Designing an antibody against an arginine-rich face of arsenate reductase

The target is arsenate reductase (glutaredoxin), an enzyme that converts arsenate to arsenite. The binder is an antibody Fv, made of a VH and a VL domain. The site poses a mixed chemical problem. Its helices carry several arginines, with acidic residues close by, and between these charges lie small patches of valine and alanine, edged by polar loops. A binder has to deal with charge of both signs and still find greasy surface to cover. All structures and outcomes here are computed: they come from modelled interfaces, not from measured binding.

Residues are numbered sequentially along each chain. Each mutant is compared with the reference, meaning the best design so far.

Target sequence: MTESTESETLRIAFVCVQNAGRSQMVYSFAQREVEQRGLEDATELITGGTRPADHVHDEVVRAMRVVGIDLSGRTPREITFEETQESDYVITMGCSADDVCPAGWAGESRDWNLNDPDGKSAAEVGRIRDEVERRVTDLFDEVEPQL

Starting design, the first reference: VH: QVQLQQSGAELVKPGASVKLSCKASGYDFDKSIIYWVKQRPGQGLEWIGEIVPNFGITNFNEKFKSKATLTVDKSSSTAYMQLSSLTSEDSAVYYCTRDDYDDYWGQGTLVTVSA VL: DIQMTQSPASLSVSVGETVTITCRASENIGSSLAWYQQKQGKSPQLLVYAASNLADGVPSRFSGSGSGTQYSLKINSLQSEDFGSYYCQHSGVYRITFGGGTKLEIK

Predicted starting complex, target first:
């Protein structure tokens, strides 16, 4: 268990509208990157939505089983201004940073233009998952040297 | 081209076991779940179960949980289904398919259980 | 477990007629519904995915509709190559369920 202060941890928020597709996949791959790189003490990850769904989309849960990640127990949740204000990075997908980031916030927002997996074929969701995996790997390749 | 090539027809005796194969080619074997489906003569389709090739994780229709065993050999991109303690109720065509709506099914393997 | 009740079990119809096949789910399955065609002696072939999207190469005389617990496959202006069996399929997270099938025969 880390005792690191807020000044010692990199805080990353992953946000979409429903928190039932894209942000859940991104968050899950990010958790895996943190574990594989040994960054648990140096990072804090958070995910949420602007209008959360009741559950993670079934097609997303199925697609993530292919990479060994079980999302069936995840509950989509609403992201708060406090959470984004405390974040160094806010990564949005399908929602606007203006809707989730406080005015005068000093962090960095990024918009990942990811296709929405809701209602798509298994092949399409799989392609979205693979794109998410690549982007998350690139994110941690970029940020790990700063830690 | 994506293909799922199944093993040939089997004639077996009651009480025996049989192992069916489904060789995949033309795609990344680790990126799709493999399903197995049973169809008795003149009857509908029944889902038997599935396997996640990369991890060997399986889920079964409860009806088949004690009947079928699913495995993979990743080096040969081949999925296997073993059916045990065969009875005449196991006489059917068995299909493998992947969890992709791009319409890739094996050609089916006929299993005939006869004394 | 989700059950899929497909009706009718069989139909005898003529070329040029319009056919509707229905599938009822025991609970809300959203868009997680596919339709397959199976000609005698052949593997099933996908017609519709996500309840209403035509698979590649499927003629526009086929259409899928429905949501919640009620789904339909409609075949307008039936052609001779459309005879065979039809199955709905639900893809859940850990379980696939097929409907009982509809055998479509030439009158």
């Amino acid at each position: 268990m880390t005792e690191s202060t807020e000044s010692e941890t990199l805080r990353i928020a992953f946000v979409c509208v429903q928190n039932a597709g894209r942000s859940q996949m991104v968050y899950s791959f990010a958790q895996r990157e943190v574990e594989q790189r040994g960054l648990e003490d140096a990072t804090e990850l958070i995910t949420g939505g602007t209008r959360p769904a009741d559950h993670v989309h079934d097609e997303v849960v199925r697609a993530m089983r292919v990479v060994g990640i079980d999302l069936s127990g995840r509950t989509p949740r609403e992201i708060t201004f406090e959470e984004t204000q405390e974040s160094d990075y806010v990564i949005t997908m399908g929602c606007s940073a203006d809707d989730v980031c406080p005015a005068g916030w000093a962090g960095e927002s990024r918009d990942w233009n990811l296709n929405d997996p809701d209602g798509k074929s298994a092949a399409e969701v799989g392609r979205i998952r693979d794109e998410v995996e690549r982007r998350v790997t690139d994110l941690f390749d970029e940020v790990e040297p700063q830690l | 081209q994506v293909q799922l090539q199944q093993s040939g027809a089997e004639l077996v005796k009651p009480g025996a076991s049989v192992k069916l194969s489904c060789k995949a080619s033309g795609y990344d074997f680790d990126k799709s779940i493999i399903y197995w489906v049973k169809q008795r003569p003149g009857q509908g389709l029944e889902w038997i179960g599935e396997i996640v090739p990369n991890f060997g994780i399986t889920n079964f229709n409860e009806k088949f949980k004690s009947k079928a065993t699913l495995t993979v050999d990743k080096s040969s991109s081949t999925a296997y289904m073993q059916l045990s303690s065969l009875t005449s109720e196991d006489s059917a065509v068995y299909y493998c398919t992947r969890d992709d709506y791009d319409d890739y099914w094996g050609q089916g393997t006929l299993v005939t259980v006869s004394a | 477990d989700i059950q899929m009740t497909q009706s009718p079990a069989s139909l005898s119809v003529s070329v040029g007629e319009t056919v509707t096949i229905t599938c009822r789910a025991s609970e809300n399955i959203g868009s997680s519904l596919a339709w397959y065609q199976q000609k005698q002696g052949k593997s099933p072939q996908l017609l519709v995915y996500a309840a209403s999207n035509l698979a590649d190469g499927v003629p526009s005389r086929f259409s899928g509709s429905g949501s919640g617990t009620q789904y339909s496959l409609k075949i307008n202006s039936l052609q001779s190559e459309d005879f065979g069996s039809y199955y709905c399929q639900h893809s859940g997270v850990y379980r696939i369920t097929f409907g009982g099938g509809t055998k479509l025969e030439i009158k």

In the starting model, VH Glu50 forms salt bridges with target Arg62 and Arg65, while VH Lys31 pairs with target Asp130. VH Ile33, Val52 and Phe55 cover target Val66, Val67 and Gly68. On the other side, VL Gly92 and Val93 hydrogen-bond to the arginines through their backbones.

Mutant 1 puts tyrosine in place of VH Glu50 and tyrosine in place of VH Phe55, both in CDR-H2. The pair is predicted to be severely damaging, so the reference stands. Glu50 held Arg62 and Arg65 by salt bridges, whereas Tyr50 only rests against Arg65. Tyr55 keeps the contact with Val67 and Gly68 and adds a hydrogen bond to the backbone of Val67. The lost charge pairing is a likely cause, though the two swaps were not separated.

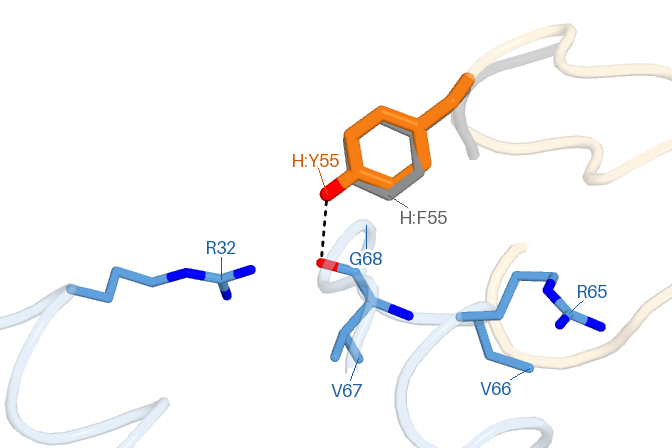
Tyrosine in place of VH Phe55, with the old side chain in gray, the new one in orange and target residues including Val66, Val67 and Gly68 in blue. Dashes in these pictures mark polar contacts in a single prediction; some don't hold up in repeat predictions, and the text doesn't count them.

Mutant 2 carries leucine in place of VL Ile96, in CDR-L3. It is predicted to be harmless, scoring level with the reference, which is kept. Isoleucine touches target Arg62 only marginally, and leucine does the same. The two side chains are alike in size and greasiness, which probably explains why so little changes.

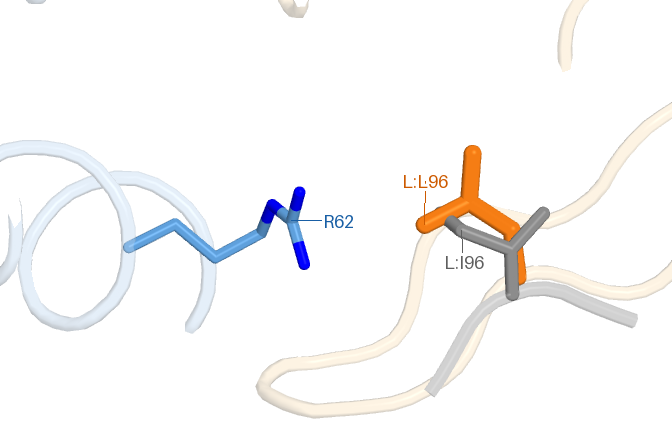
Leucine in place of VL Ile96, shown with target Arg62.

Mutant 3 has isoleucine in place of VH Val52, in CDR-H2. The swap is predicted to be tolerated, with no real gain, and the reference does not change. Valine lies against target Val66; the slightly larger isoleucine covers Val66 and reaches Arg65 too. Meanwhile VL Val93 loses its contact with target Asp58. The extra reach may simply be offset by that loss.

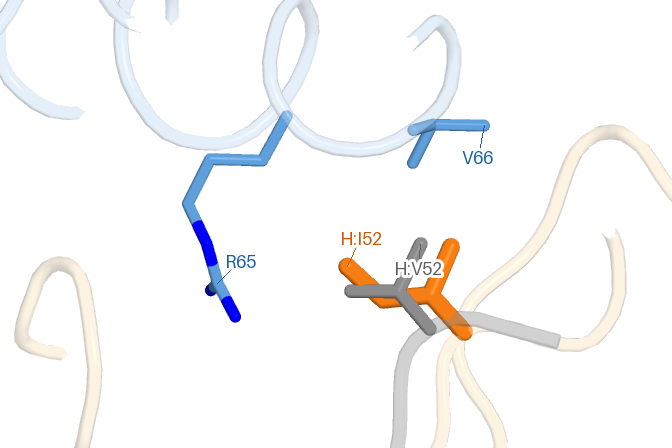
Isoleucine in place of VH Val52, shown with target Arg65 and Val66.

Mutant 4 replaces VH Tyr101, in CDR-H3, with threonine. Its score is about the same as the reference's, which remains in place. Tyrosine sits against target Ser121 and Ala122, while the much smaller threonine makes only slight contact with Ala123. The model gives up an aromatic contact at no visible cost, which suggests that this tyrosine contributes little here.

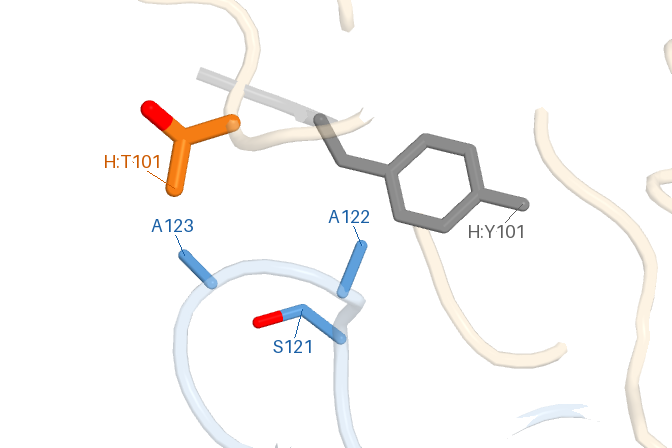
Threonine in place of VH Tyr101, shown with target Ser121, Ala122 and Ala123.

Mutant 5 combines leucine in place of VH Tyr35, in CDR-H1, with phenylalanine in place of VL Tyr94, in CDR-L3. Together they are predicted to be harmless, and the reference is unchanged. Position 35 is only marginally in touch with target Arg62 before and after. Tyr94 lies against Arg65 and hydrogen-bonds to Ser72; Phe94 loses that bond but still covers both residues. The ring's contact may therefore matter more than its hydroxyl.

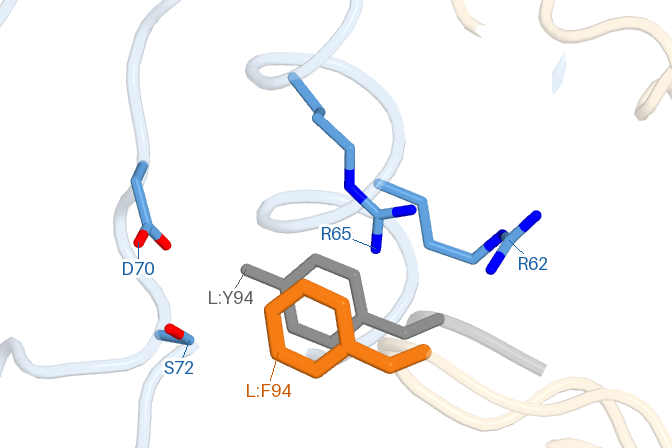
Phenylalanine in place of VL Tyr94, shown with target Arg62, Arg65, Asp70 and Ser72.

Mutant 6 has leucine in place of VL Gly92, in CDR-L3. This one is predicted to be harmful, and the reference holds. Gly92 gives a backbone hydrogen bond to target Arg62, as does its neighbour Val93. With Leu92 both bonds disappear, leaving slight contact with Asp58 and Arg62. Glycine has no side chain to accommodate, so the added bulk probably disturbs the loop.

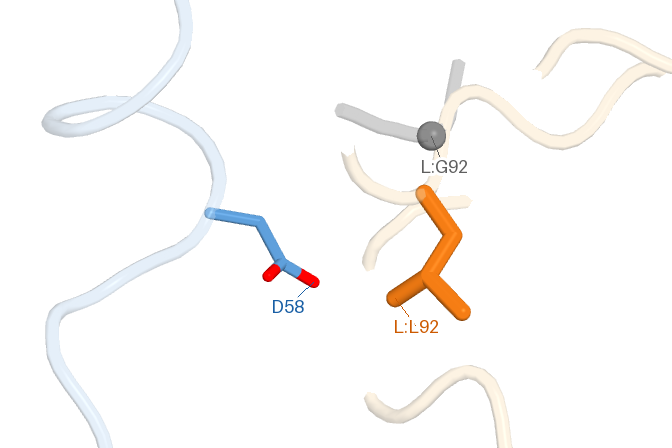
Leucine in place of VL Gly92, shown with target Asp58.

Mutant 7 pairs serine in place of VH Asp100, in CDR-H3, with aspartate in place of VL Ser31, in CDR-L1. The modelled interface neither improves nor deteriorates noticeably, so the reference carries on. Asp100 lies against target Ala123, and Ser100 keeps only a light touch on Ala122 and Ala123. Asp31 comes near target Glu59, a negative charge facing another. That should be mildly unfavourable, but no clear penalty shows.

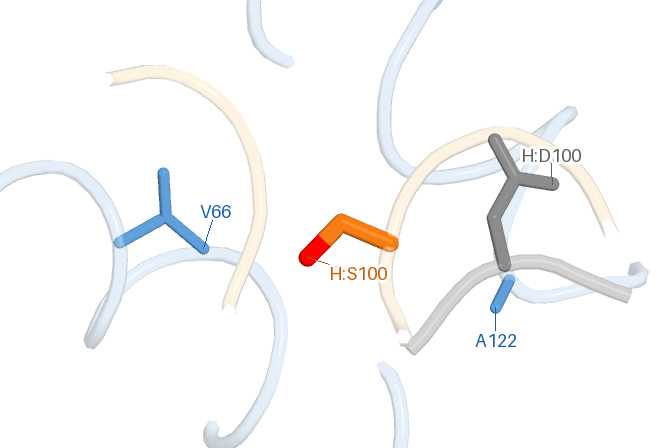
Serine in place of VH Asp100, with the old binder laid onto the new pose, shown with target Val66 and Ala122.

Mutant 8 places tyrosine at VL Ser31. The swap is predicted to be tolerated, and the reference stays as it is. Serine touches target Gly119 only lightly, and the larger tyrosine finds no lasting contact with the target at all. VH Tyr101 also lets go of Ser121. Position 31 appears to sit at the rim, where added size has little to rest on.

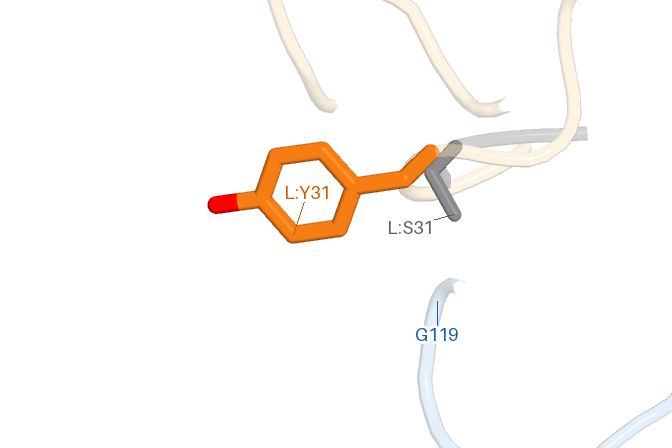
Tyrosine in place of VL Ser31, shown with target Gly119.

Mutant 9 joins alanine in place of VH Glu50 to phenylalanine in place of VL Ser91, in CDR-L3. It scores far below the reference, which is retained. Ala50 has no charge and no lasting target contact, so the salt bridges to Arg62 and Arg65 are gone. Phe91 gains a backbone hydrogen bond to Arg62, but VL Val93 loses its own to both arginines. Missing charge and a disturbed loop could each contribute; the pair cannot be untangled.

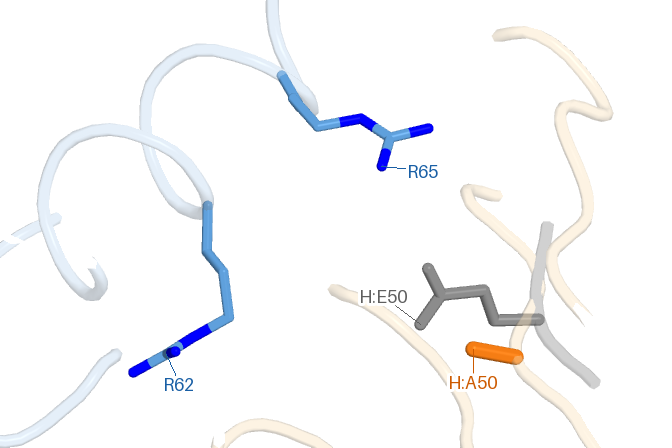
Alanine in place of VH Glu50, shown with target Arg62 and Arg65.

Mutant 10 brings glutamine in place of VH Glu50 and alanine in place of VH Asp99, in CDR-H3. The combination is predicted to be damaging, and the reference is kept. Glutamine is close to glutamate in size but neutral: the salt bridges vanish and only faint contact with Arg65 remains. VH Asn59 gains a hydrogen bond to Arg65. Ala99 also drops the slight contacts Asp99 had with Arg62 and Ala122. Both swaps remove negative charge near arginine, a plausible reason for the loss.

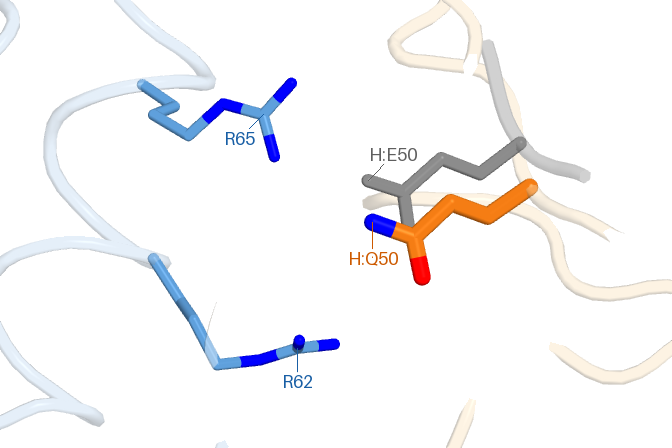
Glutamine in place of VH Glu50, shown with target Arg62 and Arg65.

Mutant 11 has phenylalanine in place of VH Asp100 and phenylalanine in place of VL Tyr94. It is predicted to be advantageous, and it becomes the new reference. The contacts do not readily explain this. Phe100 shows no lasting target contact in this model, and Phe94 keeps Arg65 but loses the bond to Ser72. Nearby, VH Asp102 gains contact with Ala122 and a hydrogen bond to the backbone of Ala123, while VH Glu50 loses its salt bridge with Arg62. Phe94 was also present in a neutral pair earlier, which hints at Phe100 without proving it.

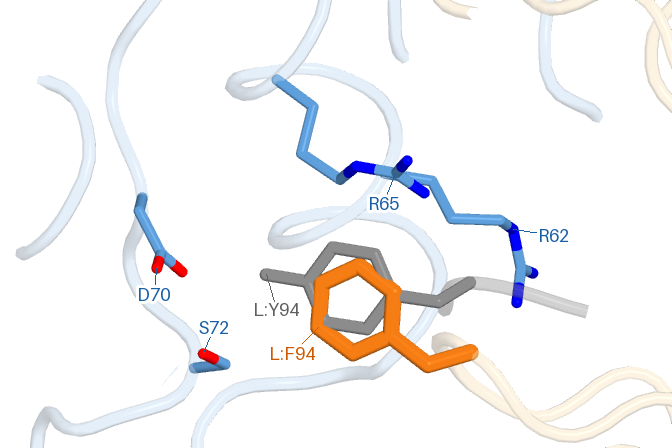
Phenylalanine in place of VL Tyr94, shown with target Arg62, Arg65, Asp70 and Ser72.

Mutant 12 carries lysine in place of VL Ser32, in CDR-L1, and asparagine in place of VL Tyr49, in the framework. It is predicted to be harmful, so mutant 11 remains the reference. Lys32 exchanges serine's hydrogen bond to target Asp58 for a salt bridge with Glu59. Asn49 loses the contact Tyr49 had with Ser121, and VL Ala50 and VH Asp102 lose theirs nearby. One new charge pair seems not to repay the lost surface, though which swap does the harm is unresolved.

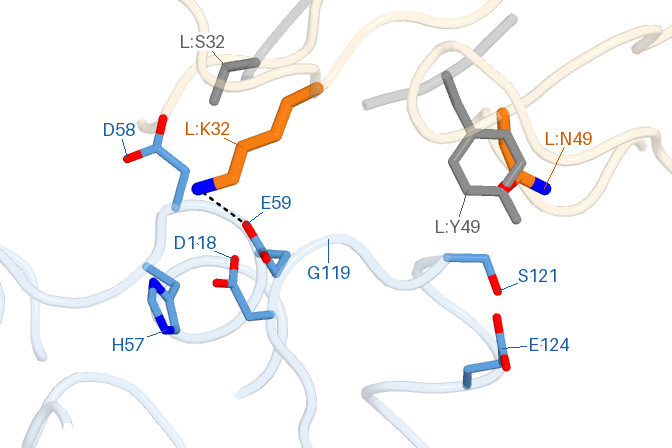
Lysine in place of VL Ser32 and asparagine in place of VL Tyr49, shown with target residues including Asp58, Glu59, Gly119 and Ser121.

Mutant 13 combines glutamate in place of VH Ile57, in CDR-H2, with alanine in place of VL Val93, in CDR-L3. The modelled interface improves, and this mutant is the new reference. Neither Ile57 nor Glu57 has a lasting target contact in these models. Ala93 still lies against Asp58 and Val61 and has a backbone hydrogen bond to Arg65, while VL Phe94 now reaches Val61. The smaller side chain may let the loop sit closer, but the gain belongs to the pair.

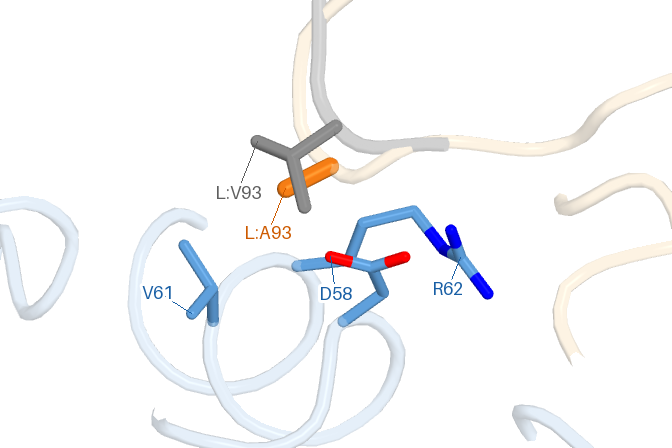
Alanine in place of VL Val93, shown with target Asp58, Val61 and Arg62.

Mutant 14 has glutamate in place of VH Asp99. This single swap is predicted to be helpful, and it is carried forward as the reference. Asp99 rests against target Ala122; Glu99 keeps that contact and adds a salt bridge with Arg62. VH Glu50 regains its own salt bridge with Arg62, and VH Lys31 gains one with Glu133. Some hydrogen bonds from VH Asn54 and Asp102 are lost. The longer acidic side chain probably reaches the arginine better.

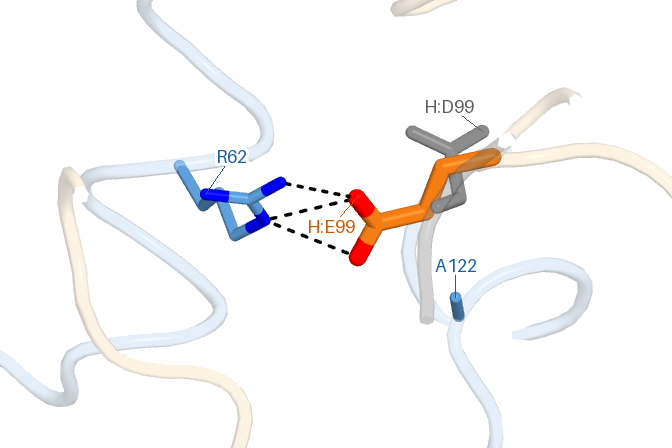
Glutamate in place of VH Asp99, shown with target Arg62 and Ala122.

Mutant 15 puts lysine in place of VH Glu99 and tryptophan in place of VH Phe100. The result scores far below the reference, which stays. Lys99 sets a positive charge beside Arg62, where Glu99 formed a salt bridge. Phe100, which in the reference nestles among Arg62, Ala63, Val66, Ala122 and Gly126, gives way to a Trp100 that meets only Ala123. Charge repulsion and a poor fit for the larger ring are both likely, but they are not separated.

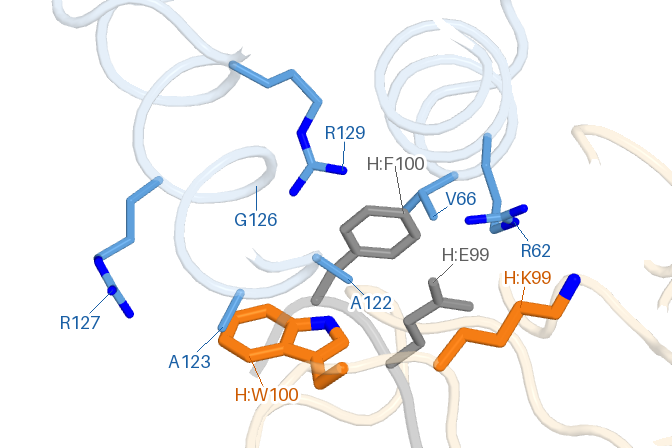
Lysine in place of VH Glu99 and tryptophan in place of VH Phe100, shown with target residues including Arg62, Val66, Ala122 and Ala123.

The best design overall is therefore mutant 14. It differs from the start by Glu57, Glu99 and Phe100 in VH and by Ala93 and Phe94 in VL, and it is predicted to be far better than the starting design. In its model, Glu57 also forms a salt bridge with target Arg65.

Final design: VH: QVQLQQSGAELVKPGASVKLSCKASGYDFDKSIIYWVKQRPGQGLEWIGEIVPNFGETNFNEKFKSKATLTVDKSSSTAYMQLSSLTSEDSAVYYCTREFYDDYWGQGTLVTVSA VL: DIQMTQSPASLSVSVGETVTITCRASENIGSSLAWYQQKQGKSPQLLVYAASNLADGVPSRFSGSGSGTQYSLKINSLQSEDFGSYYCQHSGAFRITFGGGTKLEIK

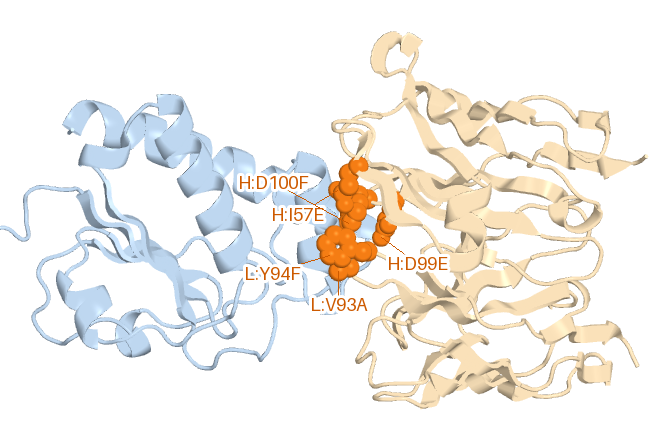
The whole final complex, with the target in pale blue, the binder in pale orange and the side chains that differ from the start as orange spheres.

What the predictions favor, above all, is negative charge facing Arg62 and Arg65. VH position 50 calls for glutamate: tyrosine, alanine and glutamine all came with losses, though always beside a second swap. At VH 99, glutamate beats aspartate in a clean comparison, and lysine belongs to a pair that fails badly.

Between the charges, the site takes modest greasy side chains. Valine or isoleucine serves at VH 52. Phenylalanine at VH 100 appears in the winning line and fills a pocket in the final model, while serine was neutral and tryptophan came with a large loss, each in company. In CDR-L3, position 92 should stay glycine, alanine at 93 looks promising but unisolated, and an aromatic ring at 94 does well with or without its hydroxyl. Tyr49 in VL is probably worth keeping.

The things to avoid are positive charge near Arg62, neutral replacements for Glu50 and bulk at VL 92. Position 31 in VL and position 101 in VH look more forgiving, and are less likely to repay effort.